Minibinder variants against a Bacteroidota DNA repair protein

A tyrosine on a β-strand, near a group of aliphatic side chains, marked the binding site on the target, a DNA repair protein from Bacteroidota.

Target sequence: MDIVWAHFDTSEIDYRESFYALYLNQANKVLGIKKISKCGITSTLVDVRIILQAALLCNATGFIVSHNHPSENLRPSPEDFKMTKKIKDASDLLSIRLLDHLILTSTEHLSFADEGYL

Starting minibinder, 92 residues: DSEHERNTRLAMAAFAKELGAKAVKNVVIEQDKNGNFEIDIQREFAPTDRSIRKFVRAFRGFAKRRGYYPSKTEEALSTILRLLRKAKRIAQ

Folding the sequences together gives this model.
């Protein structure tokens, strides 16, 4: 018998563009990983406060963020650059280093750090 | 509320201490009602191939206990693994 835990469709598009943060200490050991849901069904905004609140709570000195492109396009959008700048500017004020931003497709990734975009 | 999250973290630390460091090698995964979750690591770990494999096993067990569809579990793991592999590269 197949159990359907269903689901839910109106929010699946929002969750397909998922944000994650991975937090590191000064010795580059992993402290935690957080999945960040986008706000509401009409918003794709990532809340920078939630990202950095978690960094403060786990005493991170650095972190990596990622989000996926369901389109399978690795190229960052203008919105991706703007969001990355917001995260970096806020983290710089707190002396917590944004180490990378990964754009993910199903099989590949683009690293902002490797491309020199940080 | 940062006080709420701090109290949760303190409760998890007390639980890990009660079990002893050697008996607690894993992650505690919390998810709120809005679908946000965090993977609280009872002991920080160097991102190595061995520690990453242990993490994957623990995450799959968590997802099964919470009723995640297997496809959603593997989708999350695909992202998490790429983050952990990046962390491994940074640590080298």

All structures and binding effects described here were computed, and none was measured. The binder's second strand and following loop ran along target residues Lys29 to Ser37, while its third helix covered target Tyr20, Leu22, Ile64 and Leu104. Each round mutated the template, the best design up to that point, and was compared with it.

Round 1 tested Phe45Trp, at a loop residue that lay against target Val30 and shared a backbone hydrogen bond with it. Predicted affinity was essentially unchanged. Tryptophan kept both interactions despite a shifted pose, suggesting that either aromatic ring suited the position.

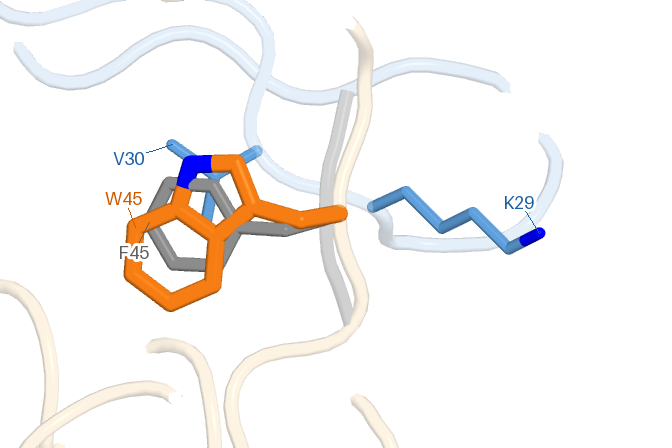
Phe45Trp, with the old side chain in gray, the new one in orange, and target Lys29 and Val30 in blue. In every panel, a dashed line is a polar contact in that particular model; the description keeps to bonds found in a majority of the models.

Round 2 combined Arg9Glu+Asn36Asp+Ile41Val+Lys86Ala. Binder Arg9 had no stable partner, strand residues Asn36 and Ile41 met target Ser37 and Val30 to Gly32 respectively, and third-helix Lys86 formed salt bridges with target Asp100 and Asp114. The variant ranked about level. Alanine lost the bridges, while valine gained a backbone hydrogen bond to target Leu31, so the bridges were perhaps dispensable or their loss offset.

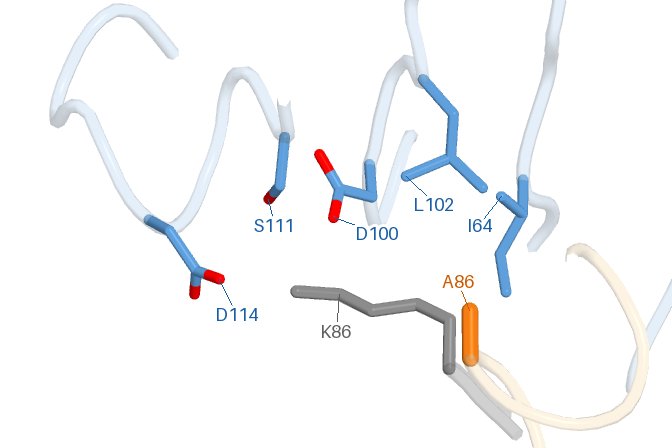
Lys86Ala beside target Ile64, Asp100, Leu102 and Asp114.

In round 3, Ile80Lys replaced a third-helix residue resting on target Tyr20 and Ile33. Predicted affinity decreased sharply. Lysine lay against target Phe8 and Ile33, and the displaced binder lost its backbone bond to target Ile33 and its salt bridge to Lys34. This hydrophobic patch probably could not accommodate a charge.

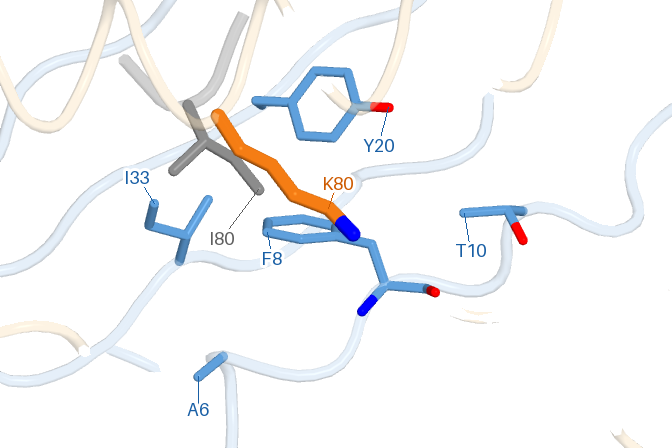
Ile80Lys with target Phe8, Tyr20 and Ile33.

Round 4 introduced Asn34His in a loop that grazed target Ser37. The ranking held steady. Histidine only brushed target Trp5 and Ser11, consistent with a peripheral position.

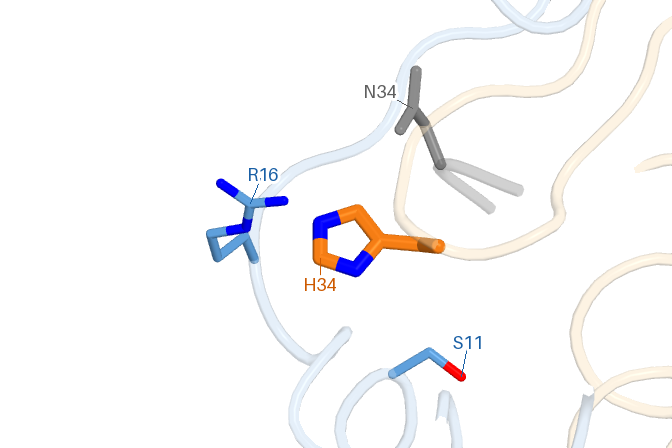
Asn34His near target Ser11 and Arg16, with the old binder superimposed on the new pose.

Tyr69Leu, in round 5, changed a loop residue hydrogen-bonded to the backbone of target Ala6. Predicted affinity stayed similar. Leucine made no lasting contact, and binder Glu44 gained a hydrogen bond to target Asn25 as the pose moved. The original bond appeared nonessential.

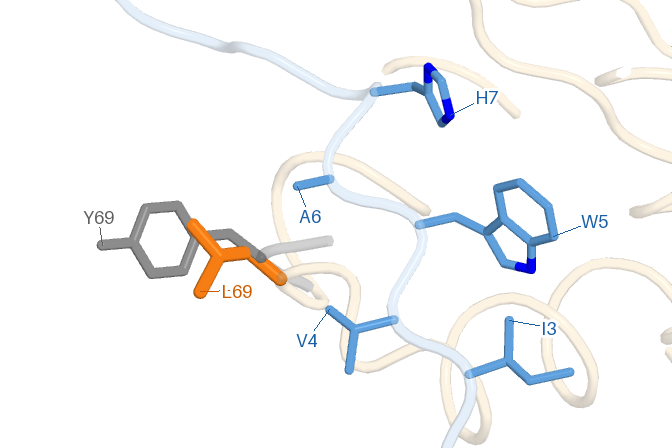
Tyr69Leu alongside target Ile3 to His7.

Round 6 tested Ile39Ser, at a strand residue that met target Ile33 through both packing and backbone pairing. The variant ranked far worse and could not be placed reliably on the target. Serine offers less nonpolar surface and favors strands less than isoleucine, and either difference may have undermined the pairing.

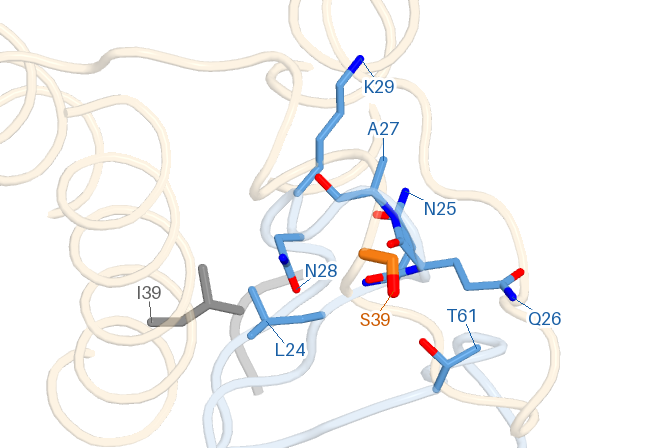
Ile39Ser overlaid on the template's pose, with target Leu24 to Lys29 and Thr61.

Round 7 comprised Tyr68Gln+Arg82His+Leu83Ala+Arg89Pro. Loop residue Tyr68 had skimmed target Trp5. In the third helix, Arg82 had lain on target Leu104, Leu83 had nestled among target Tyr20, Leu22, Ile64 and Ser66, and Arg89 had paired with target Asp114. The set was predicted to destabilize the complex greatly, and no dependable pose emerged. Lost leucine packing and a helix-disrupting proline were both plausible causes.

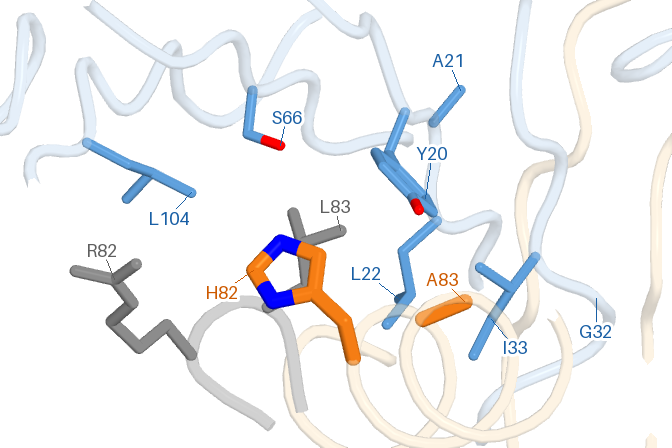
Leu83Ala and Arg82His overlaid on the template's pose, with target Tyr20, Leu22, Ser66 and Leu104.

Round 8 applied Glu5Ala+Phe37Leu+Ile39Met+Ala87Glu. Binder Glu5 had no regular contact, strand residues Phe37 and Ile39 covered target Tyr20, Lys35 and Ile33 between them, and third-helix Ala87 just reached target Leu22, Leu24, Val30 and Ile64. Predicted affinity decreased steeply, and the binding geometry was uncertain. Glutamate facing that nonpolar cluster was one possible cause, though not tested alone.

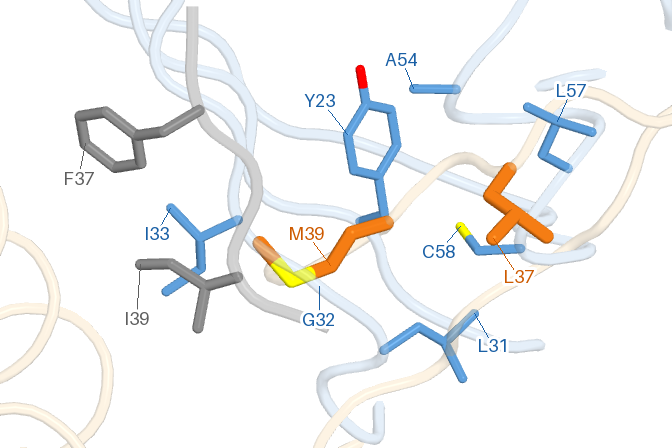
Phe37Leu and Ile39Met overlaid on the template's pose, with target Tyr23 and Leu31 to Ile33.

In round 9, the mutations were Phe37Leu+Ala76Ile+Ser78His+Ala87Val. Binder Phe37 had rested on target Tyr20 and Lys35, the two helical alanines had lightly touched the hydrophobic face, and Ser78 had no steady partner. This variant ranked much worse. The new isoleucine reached target Phe8 and the valine target Leu22 and Leu24, but binder Ile80 and Leu83 left target Tyr20. Added bulk may have pushed the helix out of place.

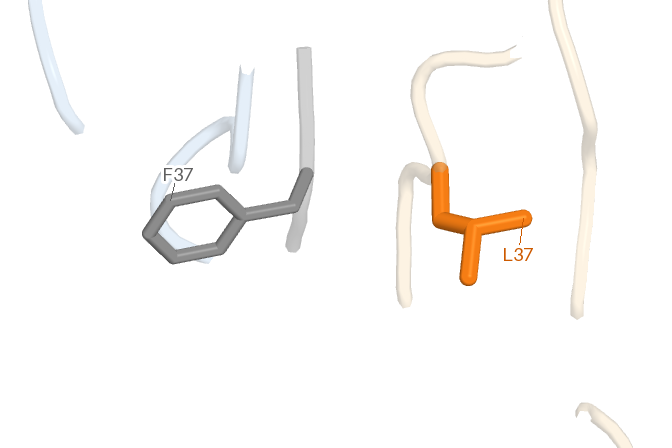
Phe37Leu, with the old binder superimposed on the new pose and no target residue close enough to draw.

Round 10 tested Lys86Asn, replacing the lysine that stretched over target Ile64 and Leu102 toward Asp100 and Asp114. The mutation was predicted to destabilize the complex strongly, and it yielded no trustworthy pose. Lost charge seemed an incomplete explanation, because alanine had been tolerated within round 2. Asparagine's low helix propensity, or its polar amide near nonpolar side chains, may have mattered.

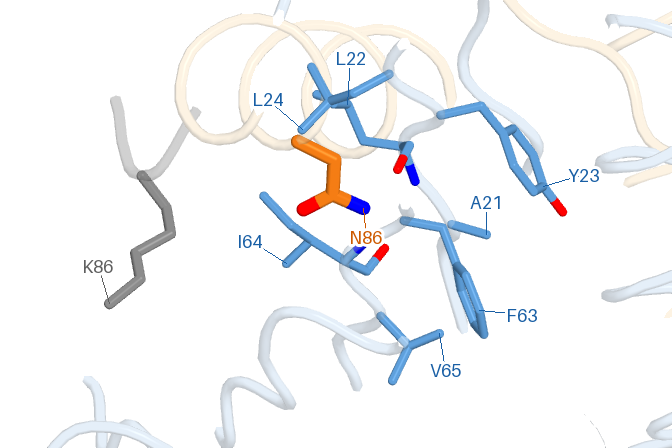
Lys86Asn overlaid on the template's pose, with target Leu22, Leu24 and Ile64.

Phe55Ser, in round 11, altered a second-helix residue that leaned on target Ile33. Predicted affinity hardly moved. Serine lost that contact, and in the adjusted pose binder Ile80 left target Tyr20, while binder Glu44 and Ala87 reached target Asn25 and Leu22. The ring was apparently a secondary contact.

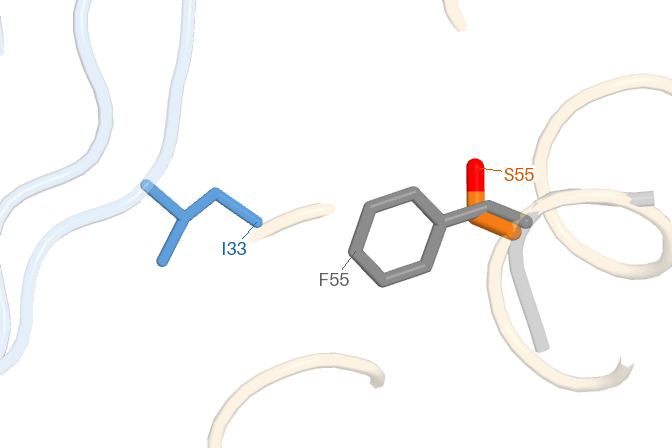
Phe55Ser next to target Ile33.

Round 12 combined Asp1Ser+His4Tyr+Phe37Leu+Arg82His. The first two positions had no persistent contacts, Phe37 had covered target Tyr20 and Lys35, and Arg82 had touched target Leu104 and bonded to the backbone of Thr105 and Glu108. The variant ranked far better and became the template. Histidine lay against target Leu104 and His109, and leucine kept a hydrogen bond to target Lys35. Binder Ile39 switched its backbone pairing from target Ile33 to Lys35 and reached Tyr20, while binder Asp40 replaced Glu38 opposite target Lys34. This new strand register may have explained the gain, but no mutation was isolated, and Phe37Leu and Arg82His had both appeared in much poorer variants.

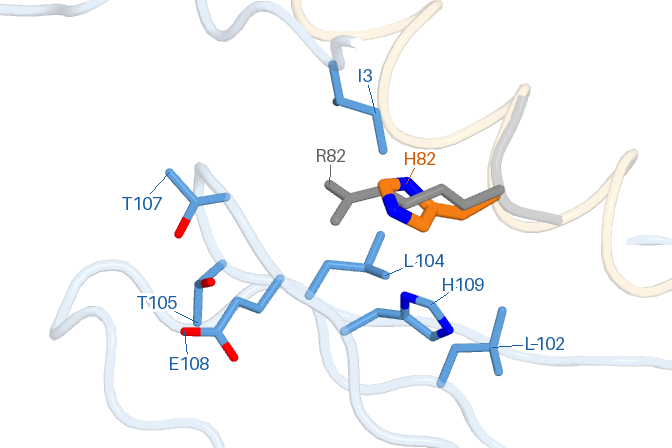
Arg82His with target Leu104, Thr105, Glu108 and His109.

Round 13 introduced Asp40Ala+Glu75Arg+Lys86Leu+Ile90Met. Binder Asp40 had formed a salt bridge with target Lys34, as had Lys86 with target Asp100 and Asp114. In the third helix, Glu75 had no fixed partner and Ile90 had met target Ile64 and Leu99. A large decrease in predicted affinity followed. Arginine reached target Asp14, and leucine and methionine retained packing, but those salt bridges and the hydrogen bonds to target Lys35 disappeared. Losing the charge pairs may have loosened the strand's register.

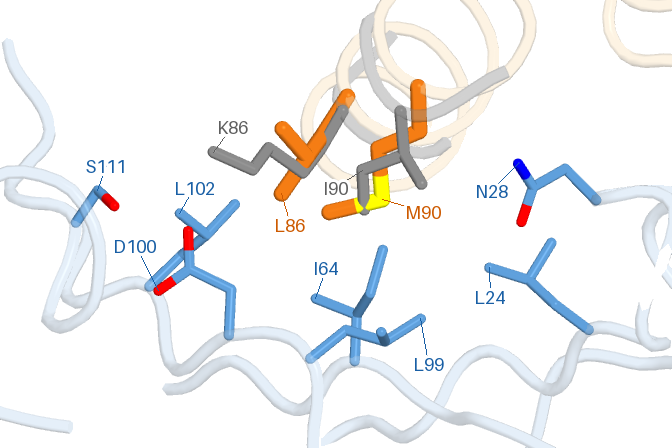
Lys86Leu and Ile90Met among target Asn28, Ile64, Leu99, Asp100 and Leu102.

Round 14 tested Asn36His+Glu44Leu+Leu83Val+Ile90Val. Binder Asn36 had grazed target Arg16 and Lys35, Glu44 had lain along target Lys29 and Leu31, and Leu83 and Ile90 had filled the surface around target Ile64. The design ranked much worse. Histidine stayed marginal and leucine kept target Lys29, while binder Val83 retained only target Leu22 and Val90 scarcely reached the target. The valines were probably too short, although the four effects were not separated.

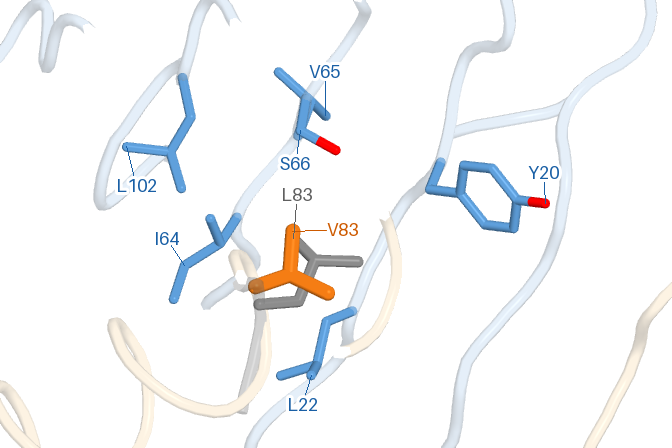
Leu83Val facing target Tyr20, Leu22, Ile64 and Ser66.

Ile41Leu+Phe45Ile+Glu74Trp+Leu83Ala made up round 15. Binder Ile41 and Phe45 had paired with the backbones of target Ile33 and Val30, Glu74 had no consistent contact, and Leu83 had occupied the patch around target Leu22. Predicted affinity decreased greatly, with no reliable pose. Every set that shortened Leu83 had fared badly, which implicated its packing without isolating it.

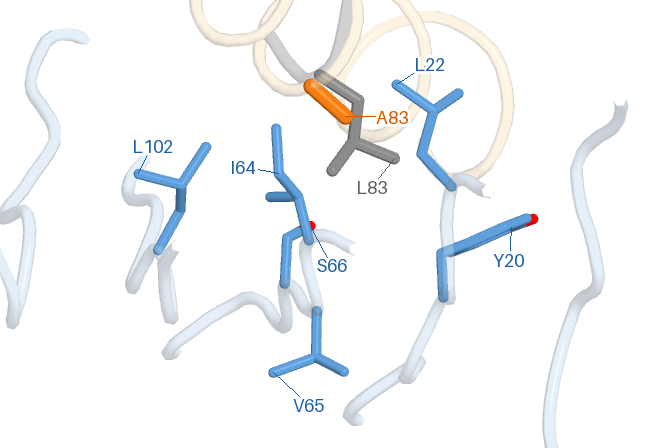
Leu83Ala with target Tyr20, Leu22, Ile64 and Ser66.

Round 16 made the single mutation Arg43Val, at a strand residue whose backbone paired with target Leu31. Predicted affinity increased, and the variant became the template. Valine kept the pairing and settled against target Val30, which binder Leu84 also regained. A β-branched, nonpolar side chain likely suited both the strand and this hydrophobic neighbor.

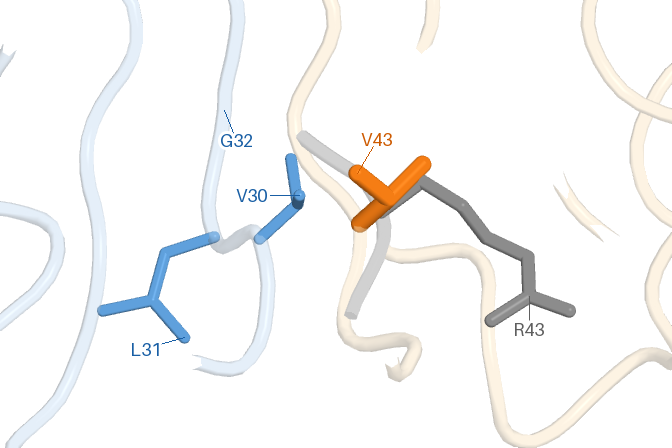
Arg43Val beside target Val30, Leu31 and Gly32.

Round 17 applied Thr8Val+Arg50Glu+Ser71Asp+His82Arg. Of these helical residues, only His82 had steady contacts, with target Leu104 and His109. The variant ranked about the same and was not carried forward. Arginine kept target Leu104 and restored hydrogen bonds to the backbone of target Thr105 and Glu108, suggesting that either side chain could serve here.

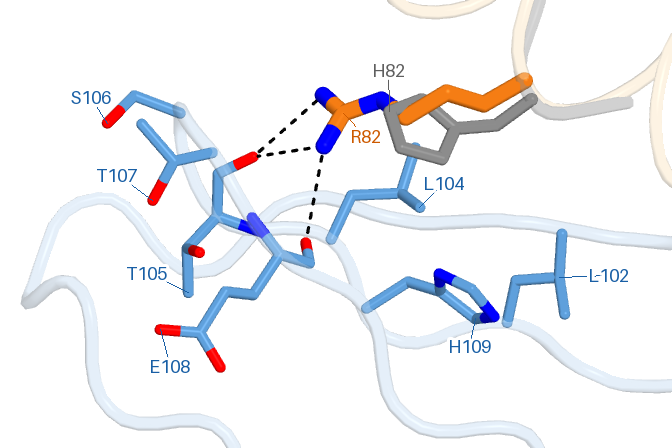
His82Arg near target Leu104, Thr105, Glu108 and His109.

The best design overall came from round 16. It carried Asp1Ser+His4Tyr+Phe37Leu+Arg43Val+Arg82His, ranked far better than the start and had a confidently predicted interface.

Final sequence: SSEYERNTRLAMAAFAKELGAKAVKNVVIEQDKNGNLEIDIQVEFAPTDRSIRKFVRAFRGFAKRRGYYPSKTEEALSTILHLLRKAKRIAQ

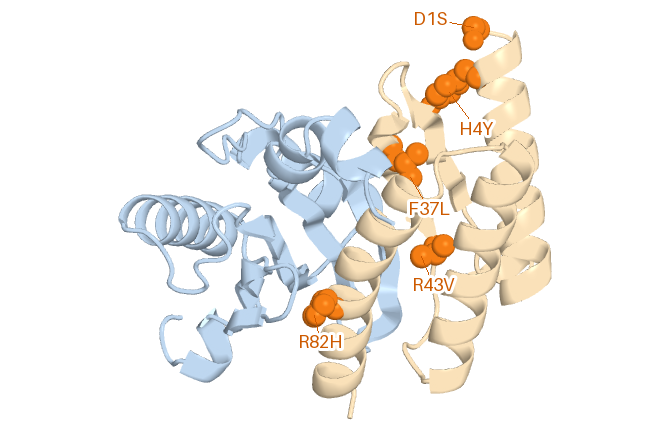
The final complex, with the target in pale blue, the binder in pale orange and side chains differing from the start as orange spheres.

Overall, the predictions favored a binder strand paired with target Val30 to Lys35, beside a helix covering the hydrophobic face. Along the strand and its loop, they favored nonpolar, β-branched Ile39 and Val43 against target Tyr20 and Val30, acidic Asp40 opposite target Lys34, and either phenylalanine or tryptophan at position 45. On the helix, they favored large aliphatic residues at positions 80, 83, 84 and 90 and a small one at 87, although only position 80 was tested alone and position 84 was never varied. Histidine or arginine suited binder position 82, and Lys86 complemented the target's aspartates, with alanine tolerated in one combination.

Binder positions 34, 55 and 69 accepted the substitutions tried. The predictions argued most directly against serine at 39, lysine at 80 and asparagine at 86. Less directly, from combined mutations, they argued against shortening Leu83 or Ile90, enlarging the helix's target-facing alanines, placing proline in that helix, or removing the Asp40 and Lys86 salt bridges together.